Scientist: The target is a response regulatory domain-containing protein from Sphingobacteriaceae: MAKRVLIVDDNELMIEVMTYILLGNGYEVAALSRIHEIFKIIKACRPDLVILDIADKSMDGRELCRLIKLNRATKNLRVIVCSENEEMEPLTSQKGAPDDVLHKPFGMNSLIRKVELQLAA

The starting binder is a nanobody: QLQLVESGGGLVQAGGSLRLSCTASGRPFSMGWFRQGPGKEREFVARIIVGSGATYYADSVKGRFTISRDNAKNTLYLQMNSLKSEDTAVYYCAAVTIDDSPGDPVYLSWGKGTRVTVSS

A model of the two together, with the target as the first chain:
């Protein structure tokens, strides 16, 4: 059974390219551009991994990741956060932290490798 | 990154039409238009996948705007019909590239924008 990745990104072009890469590597892919629906969509599609690439000024990906990790229903869900900020790496060990950070701009091999790592654990 | 140059913006009466152009310095995986109205965040308008020609539109512009591309000229177009005052914005061309070489980064590139003003 193929592993499912949920992409949360408010940029439609980034959704399209990540979908292309992940589908080409044998994953099932779902996408969401509206962050307030994320828990509804997680329940509906039951992803194995979430990638958060949020540029919305009202909430950043770290805050959304904390909500996922602290919610009883989703706390075991693996989360990768995309960031242009190199400072995100020191935060991966804190409570509610993402399981990994994907720095932008990212390579296709880097995306694939990080997804593989999270889904193999 | 690609160089993207927009043109075709201007002042137009409500109900009128404009065509925006965006010239790219290379061949991207996909191209699209975004816009930013006064006091608003940048929002998606339309995109096209370069290889397949597949298009997708924001609900607010469906039936009024048409995205297209001239592959020979490497130029993206946005035909805007039935313009409304709500369409007033700076329109940005954007492109995503995927290099054939392993390890090359995925890039999102932006143009500088072209201003569209729709007067009532």
């Amino acid at each position: 059974m193929a592993k499912r990745v949920l992409i949360v990104d408010d940029n439609e072009l980034m959704i399209e390219v990540m979908t292309y890469i992940l589908l080409g590597n044998g994953y099932e892919v779902a996408a969401l551009s509206r962050i307030h629906e994320i828990f509804k969509i997680i329940k509906a599609c039951r992803p194995d991994l979430v990638i958060l690439d949020i540029a919305d000024k009202s909430m950043d990906g770290r805050e959304l990741c904390r909500l996922i990790k602290l919610n009883r229903a989703t706390k075991n869900l693996r989360v990768i956060v995309c960031s242009e900020n190199e400072e995100m790496e020191p935060l991966t060990s804190q409570k509610g932290a993402p399981d990994d950070v994907l720095h932008k701009p990212f390579g296709m091999n880097s995306l694939i490798r990080k997804v593989e790592l999270q889904l193999a654990a | 990154q690609l160089q993207l140059v927009e043109s075709g913006g201007g002042l137009v009466q409500a109900g009128g039409s404009l065509r925006l152009s965006c010239t790219a310095s290379g061949r991207p995986f996909s191209m699209g238009w975004f816009r930013q109205g006064p006091g608003k965040e940048r929002e998606f308008v339309a995109r096209i996948i370069v290889g397949s020609g597949a298009t997708y539109y924001a609900d607010s512009v469906k039936g009024r705007f048409t995205i297209s591309r001239d592959n020979a000229k490497n130029t993206l177009y946005l035909q805007m019909n039935s313009l409304k005052s709500e369409d007033t914005a700076v329109y940005y061309c954007a492109a995503v590239t995927i290099d054939d070489s392993p390890g090359d980064p995925v890039y999102l590139s932006w143009g500088k924008g072209t201003r569209v003003t729709v007067s009532s």

Numbering each chain sequentially, without an antibody scheme, how does the nanobody sit?

Colleague: All structures and effects on binding here are computed rather than measured. The binder covers a target helix: Phe34 lies against target Asn11 and Leu13, Phe44 against Glu12, Leu108 against Met14, Val96 against Leu13 and Val17, and Phe29 and Ile98 against Tyr20. Binder Arg47 forms a salt bridge with target Glu16. At a neighboring target loop, binder Val106 and target Phe106 share a backbone hydrogen bond.

Scientist: What happens with binder mutations S30Y, G32E and P102R?

Colleague: A large loss is predicted, so the start remains the incumbent, our best design so far. Binder Ser30 and Gly32 only graze target Leu13, as Pro102 does target Asn109. The candidate has no reliable pose, so contacts cannot explain the loss.

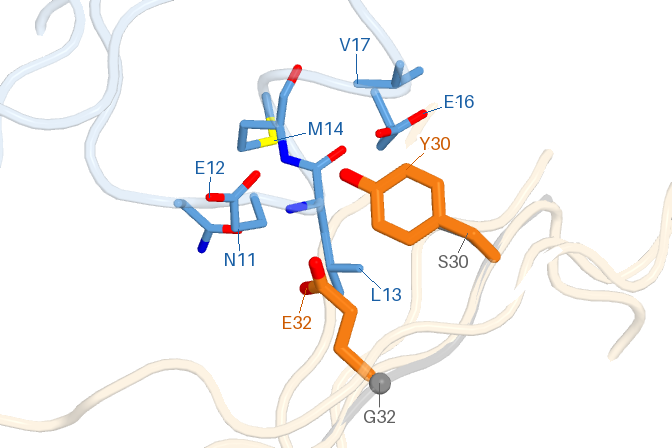
S30Y and G32E overlaid on the earlier pose near target Leu13 and Glu16, with old side chains gray, new ones orange and target residues blue. These views use one predicted model apiece and draw its polar contacts as dashes; the discussion ignores those that don't recur across predictions.

Scientist: What about G103D, D104G and P105L?

Colleague: This candidate is predicted to bind far better and becomes the incumbent. Binder positions 103 and 104 previously just brushed the target. Now Asp103 packs against target Gly107, makes backbone hydrogen bonds with Met108 and Asn109, and bonds to Ser110. Binder Gly104 bonds to the backbone of target Met108, while Leu105 loses the old packing against target Pro105. Aspartate may suit the start of this target helix, where backbone amides are exposed, and glycine may let the binder loop bend closer, but no mutation can take sole credit.

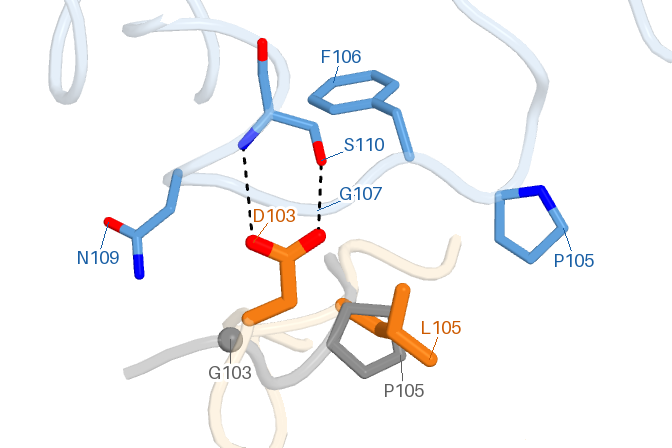
G103D and P105L beside target Pro105, Gly107, Asn109 and Ser110.

Scientist: And A94M with A95F?

Colleague: They are expected to hurt badly. Both binder alanines lightly touch target Leu13. Met94 now rests against it, Phe95 finds no lasting contact, and binder Asp103 loses a hydrogen bond to target Ser110. The added bulk may shift the binding loop.

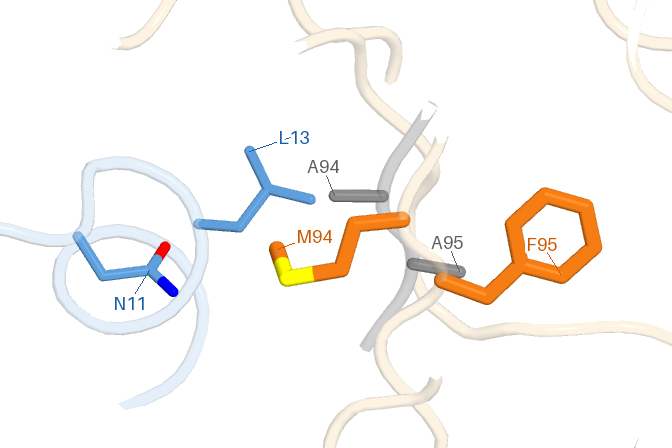
A94M and A95F near target Asn11 and Leu13.

Scientist: How do F29Y, A94I and G104W fare?

Colleague: They are predicted to destabilize the complex greatly. In the incumbent, Phe29 meets target Val17 and Tyr20, Ala94 grazes Leu13, and Gly104 bonds to Met108. The candidate cannot be placed confidently. Tryptophan might obstruct the close backbone approach at 104, though that mutation is not isolated.

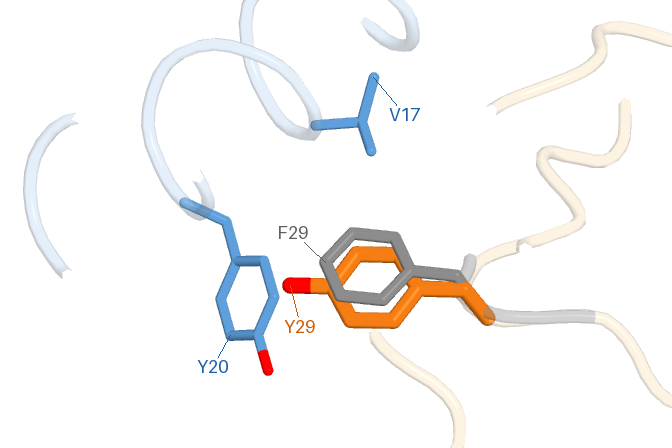
F29Y overlaid on the earlier pose beside target Val17 and Tyr20.

Scientist: What does L105Q do alone?

Colleague: It is predicted to be helpful and is carried forward. Binder Leu105 only skims target Pro105, Phe106 and Gly107, whereas Gln105 hydrogen-bonds to the Gly107 backbone. An amide probably makes better use of that polar edge than a hydrocarbon can.

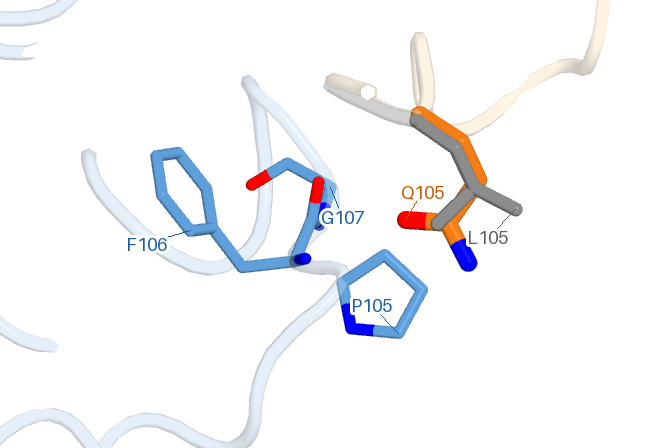
L105Q beside target Pro105, Phe106 and Gly107.

Scientist: Suppose the mutations are V96T, D103K and L108F?

Colleague: That is a large predicted loss. Binder Thr96 keeps valine's contact with target Leu13 but loses Val17. Lys103 keeps the backbone bonds but leaves target Gly107, and its reversed charge may suit the helix start poorly. Phe108 extends beyond target Met14 to Asn11 and Leu13 without rescuing the combination.

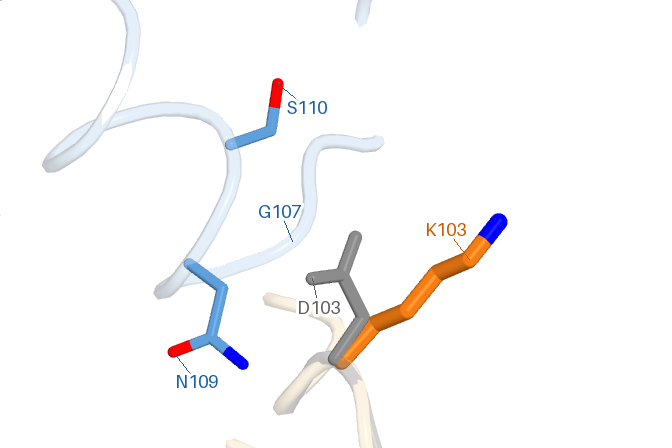
D103K near target Gly107, Asn109 and Ser110.

Scientist: And A94L, G104Y and L108Y?

Colleague: Predicted binding is far worse, with no dependable pose. Larger side chains replace binder Ala94 near target Leu13, Gly104 at target Met108, and Leu108 on target Met14. Crowding is plausible, but its location is uncertain.

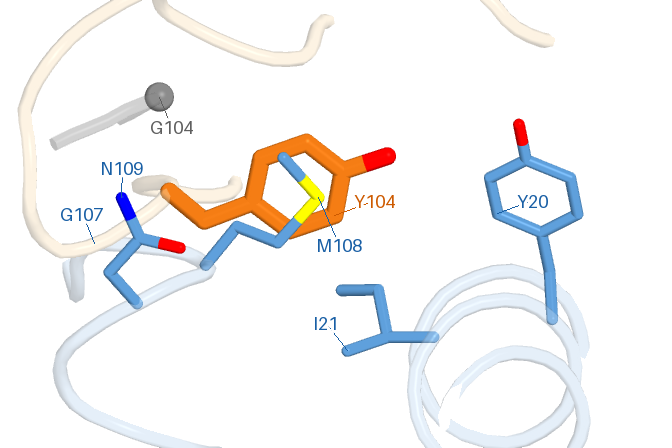
G104Y overlaid on the earlier pose near target Tyr20, Ile21 and Met108.

Scientist: What comes of S30K, D103N and L108Q?

Colleague: They are predicted to be very harmful. The incumbent's Ser30 hydrogen-bonds to target Glu16, Asp103 engages target Gly107 through Asn109, and Leu108 covers target Met14. The mutations lengthen the first side chain, neutralize the second and make the third polar. Without a credible pose, the cause stays open.

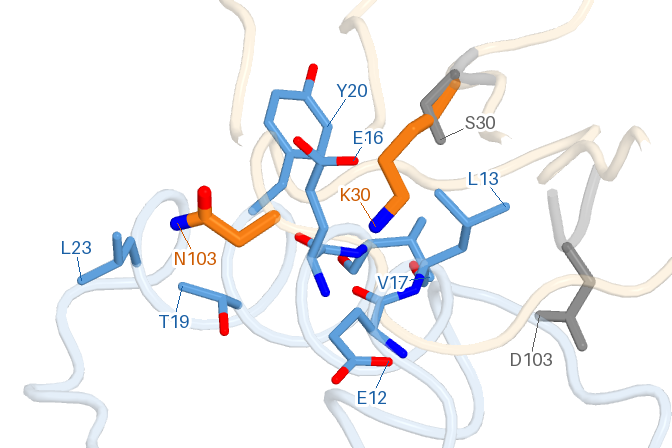
D103N and S30K overlaid on the earlier pose, with target Leu13, Glu16 and Tyr20.

Scientist: How about F29I, R47K and V96W?

Colleague: These are expected to hurt considerably. Binder Ile29 loses phenylalanine's contacts with target Glu16, Val17 and Tyr20, which Trp96 now touches after leaving target Leu13. Lys47 still meets target Glu16 but lacks arginine's salt bridge and Leu13 contact. Tryptophan apparently cannot make up for what the combination gives away.

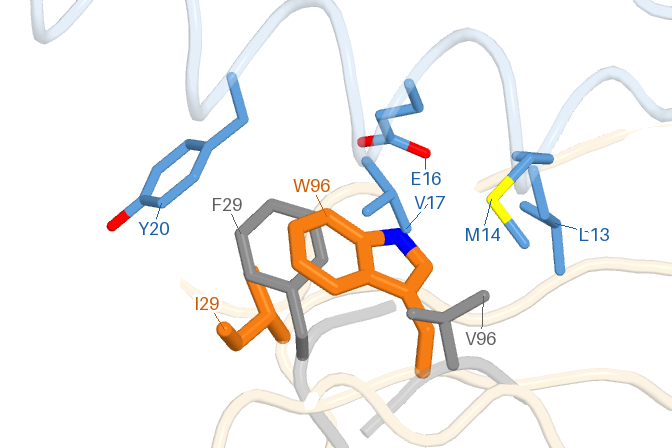
V96W and F29I beside target Leu13, Glu16, Val17 and Tyr20.

Scientist: And F29M with L108Y?

Colleague: The pair is predicted to destabilize the complex severely. It removes the binder's ring from target Glu16, Val17 and Tyr20, and enlarges the residue facing target Met14. No trustworthy arrangement emerges to show which matters more.

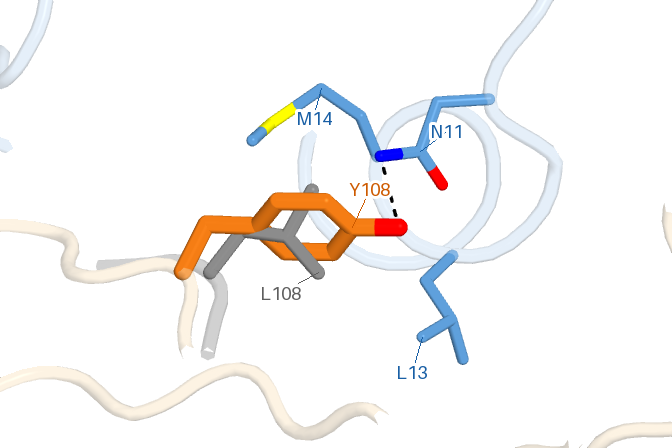
L108Y near target Asn11, Leu13 and Met14.

Scientist: What about F29Y with Y107T?

Colleague: That is a predicted gain, making a new incumbent. Binder Tyr29 keeps the ring's packing and adds a hydrogen bond to target Glu16, while Thr107 largely relinquishes target Pro105. Binder Tyr56 now meets target Glu12, Gln105 trades its hydrogen bond for packing against target Pro105, and Arg47 loses its salt bridge. The new hydroxyl at 29 may contribute, but the two mutations are not separated.

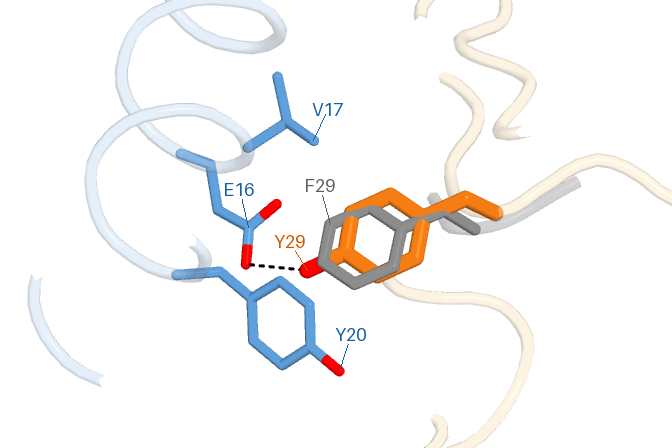
F29Y beside target Glu16, Val17 and Tyr20.

Scientist: What is the effect of I49M?

Colleague: It is predicted to bind far worse. Binder Ile49 rests on target Glu16, and methionine also reaches Tyr20. The binder's Arg47 salt bridge returns, but its Tyr29 hydrogen bond and Tyr56 contact disappear. The longer side chain may disturb its neighbors' fit.

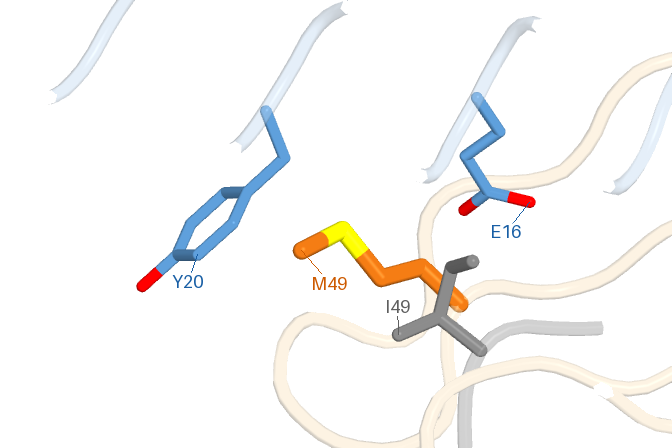
I49M beside target Glu16 and Tyr20.

Scientist: And G32L with V96P?

Colleague: A large loss is expected, and the pose is unresolved. In the incumbent, Gly32 lies near target Leu13, and Val96 covers Leu13 and Val17. Leucine could crowd that spot, or proline could distort the binder's backbone.

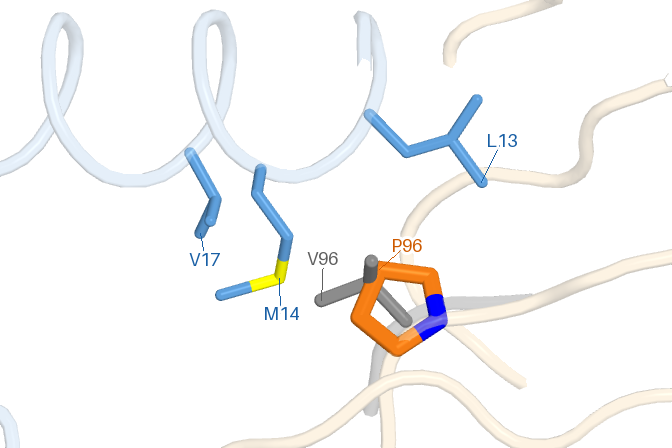
V96P overlaid on the earlier pose near target Leu13, Met14 and Val17.

Scientist: How do G32F and I49H compare?

Colleague: Together they are predicted to be very harmful. Unlike glycine, binder Phe32 presses against target Leu13 and Glu16, while position 49 moves from target Glu16 to Tyr20. Binder Tyr29 loses its hold on target Glu16 and Val17, suggesting that the new contacts displace more useful ones.

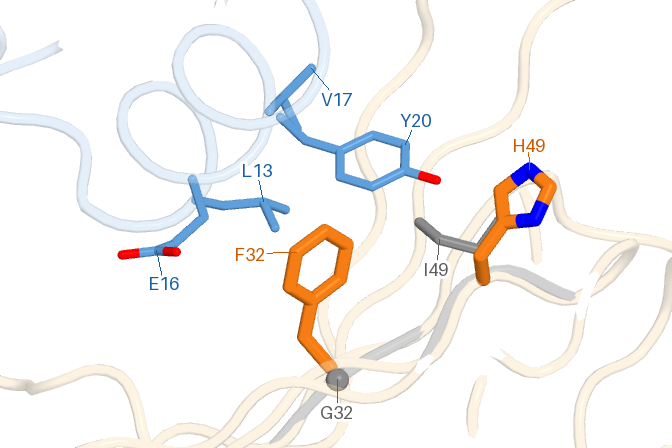
G32F and I49H near target Leu13, Glu16 and Tyr20, with the old binder overlaid on the new pose.

Scientist: What about Y29F, I49V and V96Y?

Colleague: They are expected to hurt substantially. Binder Phe29 keeps its packing but cannot hydrogen-bond to target Glu16, which Val49 still touches. Tyr96 adds target Met14 to valine's contacts, while binder Leu108 loses Met14, and Phe34 and Tyr56 lose target Asn11 and Glu12, respectively. The ring at 96 may push its neighbors off the helix.

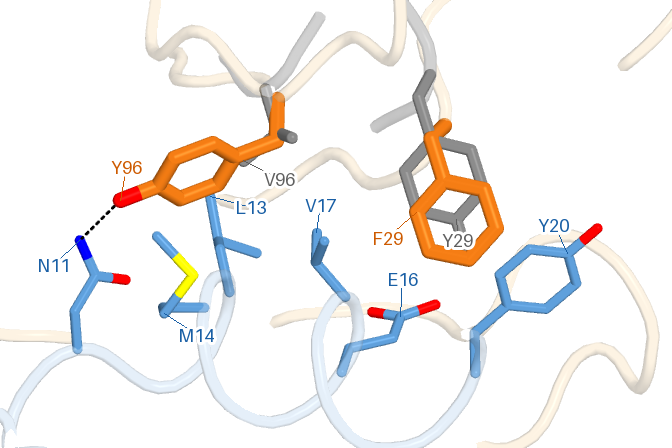
Y29F and V96Y beside target Leu13, Met14, Glu16 and Tyr20.

Scientist: And Y29D?

Colleague: The predicted loss is large. Binder Asp29 keeps neither tyrosine's hydrogen bond nor its packing against target Glu16, Val17 and Tyr20, although binder Arg47 regains its salt bridge. A short carboxylate probably cannot cover this patch and may be repelled by target Glu16.

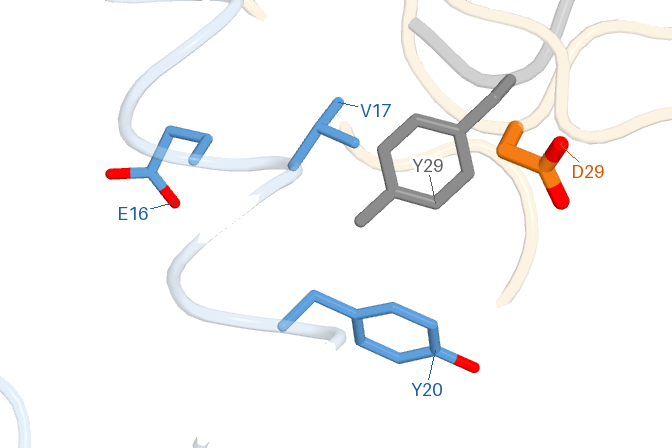
Y29D near target Glu16, Val17 and Tyr20.

Scientist: Which candidate ranks highest overall?

Colleague: The one carrying F29Y, G103D, D104G, P105Q and Y107T, which has a confidently modelled interface and is predicted to bind far better than the start: QLQLVESGGGLVQAGGSLRLSCTASGRPYSMGWFRQGPGKEREFVARIIVGSGATYYADSVKGRFTISRDNAKNTLYLQMNSLKSEDTAVYYCAAVTIDDSPDGQVTLSWGKGTRVTVSS

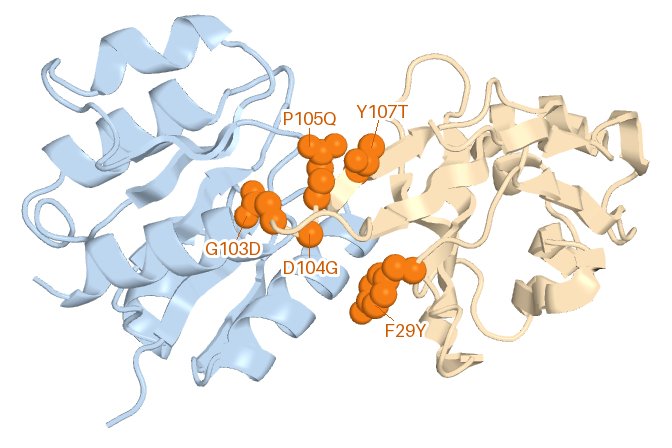
The whole final complex, with the target pale blue, the binder pale orange and side chains that differ from the start as orange spheres.

Scientist: So what does this target want from a binder?

Colleague: The predictions favor two grips. On the target helix, they favor an aromatic residue at binder position 29, with tyrosine able to cover target Val17 and Tyr20 while bonding to Glu16. Medium-sized hydrophobic residues complete the fit: binder Ile49 against target Glu16, Val96 on Leu13 and Val17, and Leu108 on Met14. Along target Phe106 through Ser110, they favor backbone pairing through binder Asp103, Gly104 and Val106, with glutamine preferred over leucine at 105.

They disfavor aspartate at binder position 29 and methionine at 49. Bulk at 32, 94, 96 or 104 also looks risky, though that evidence comes only from combined mutations. An extra contact or a restored salt bridge is no assurance of a predicted gain when the surrounding fit suffers.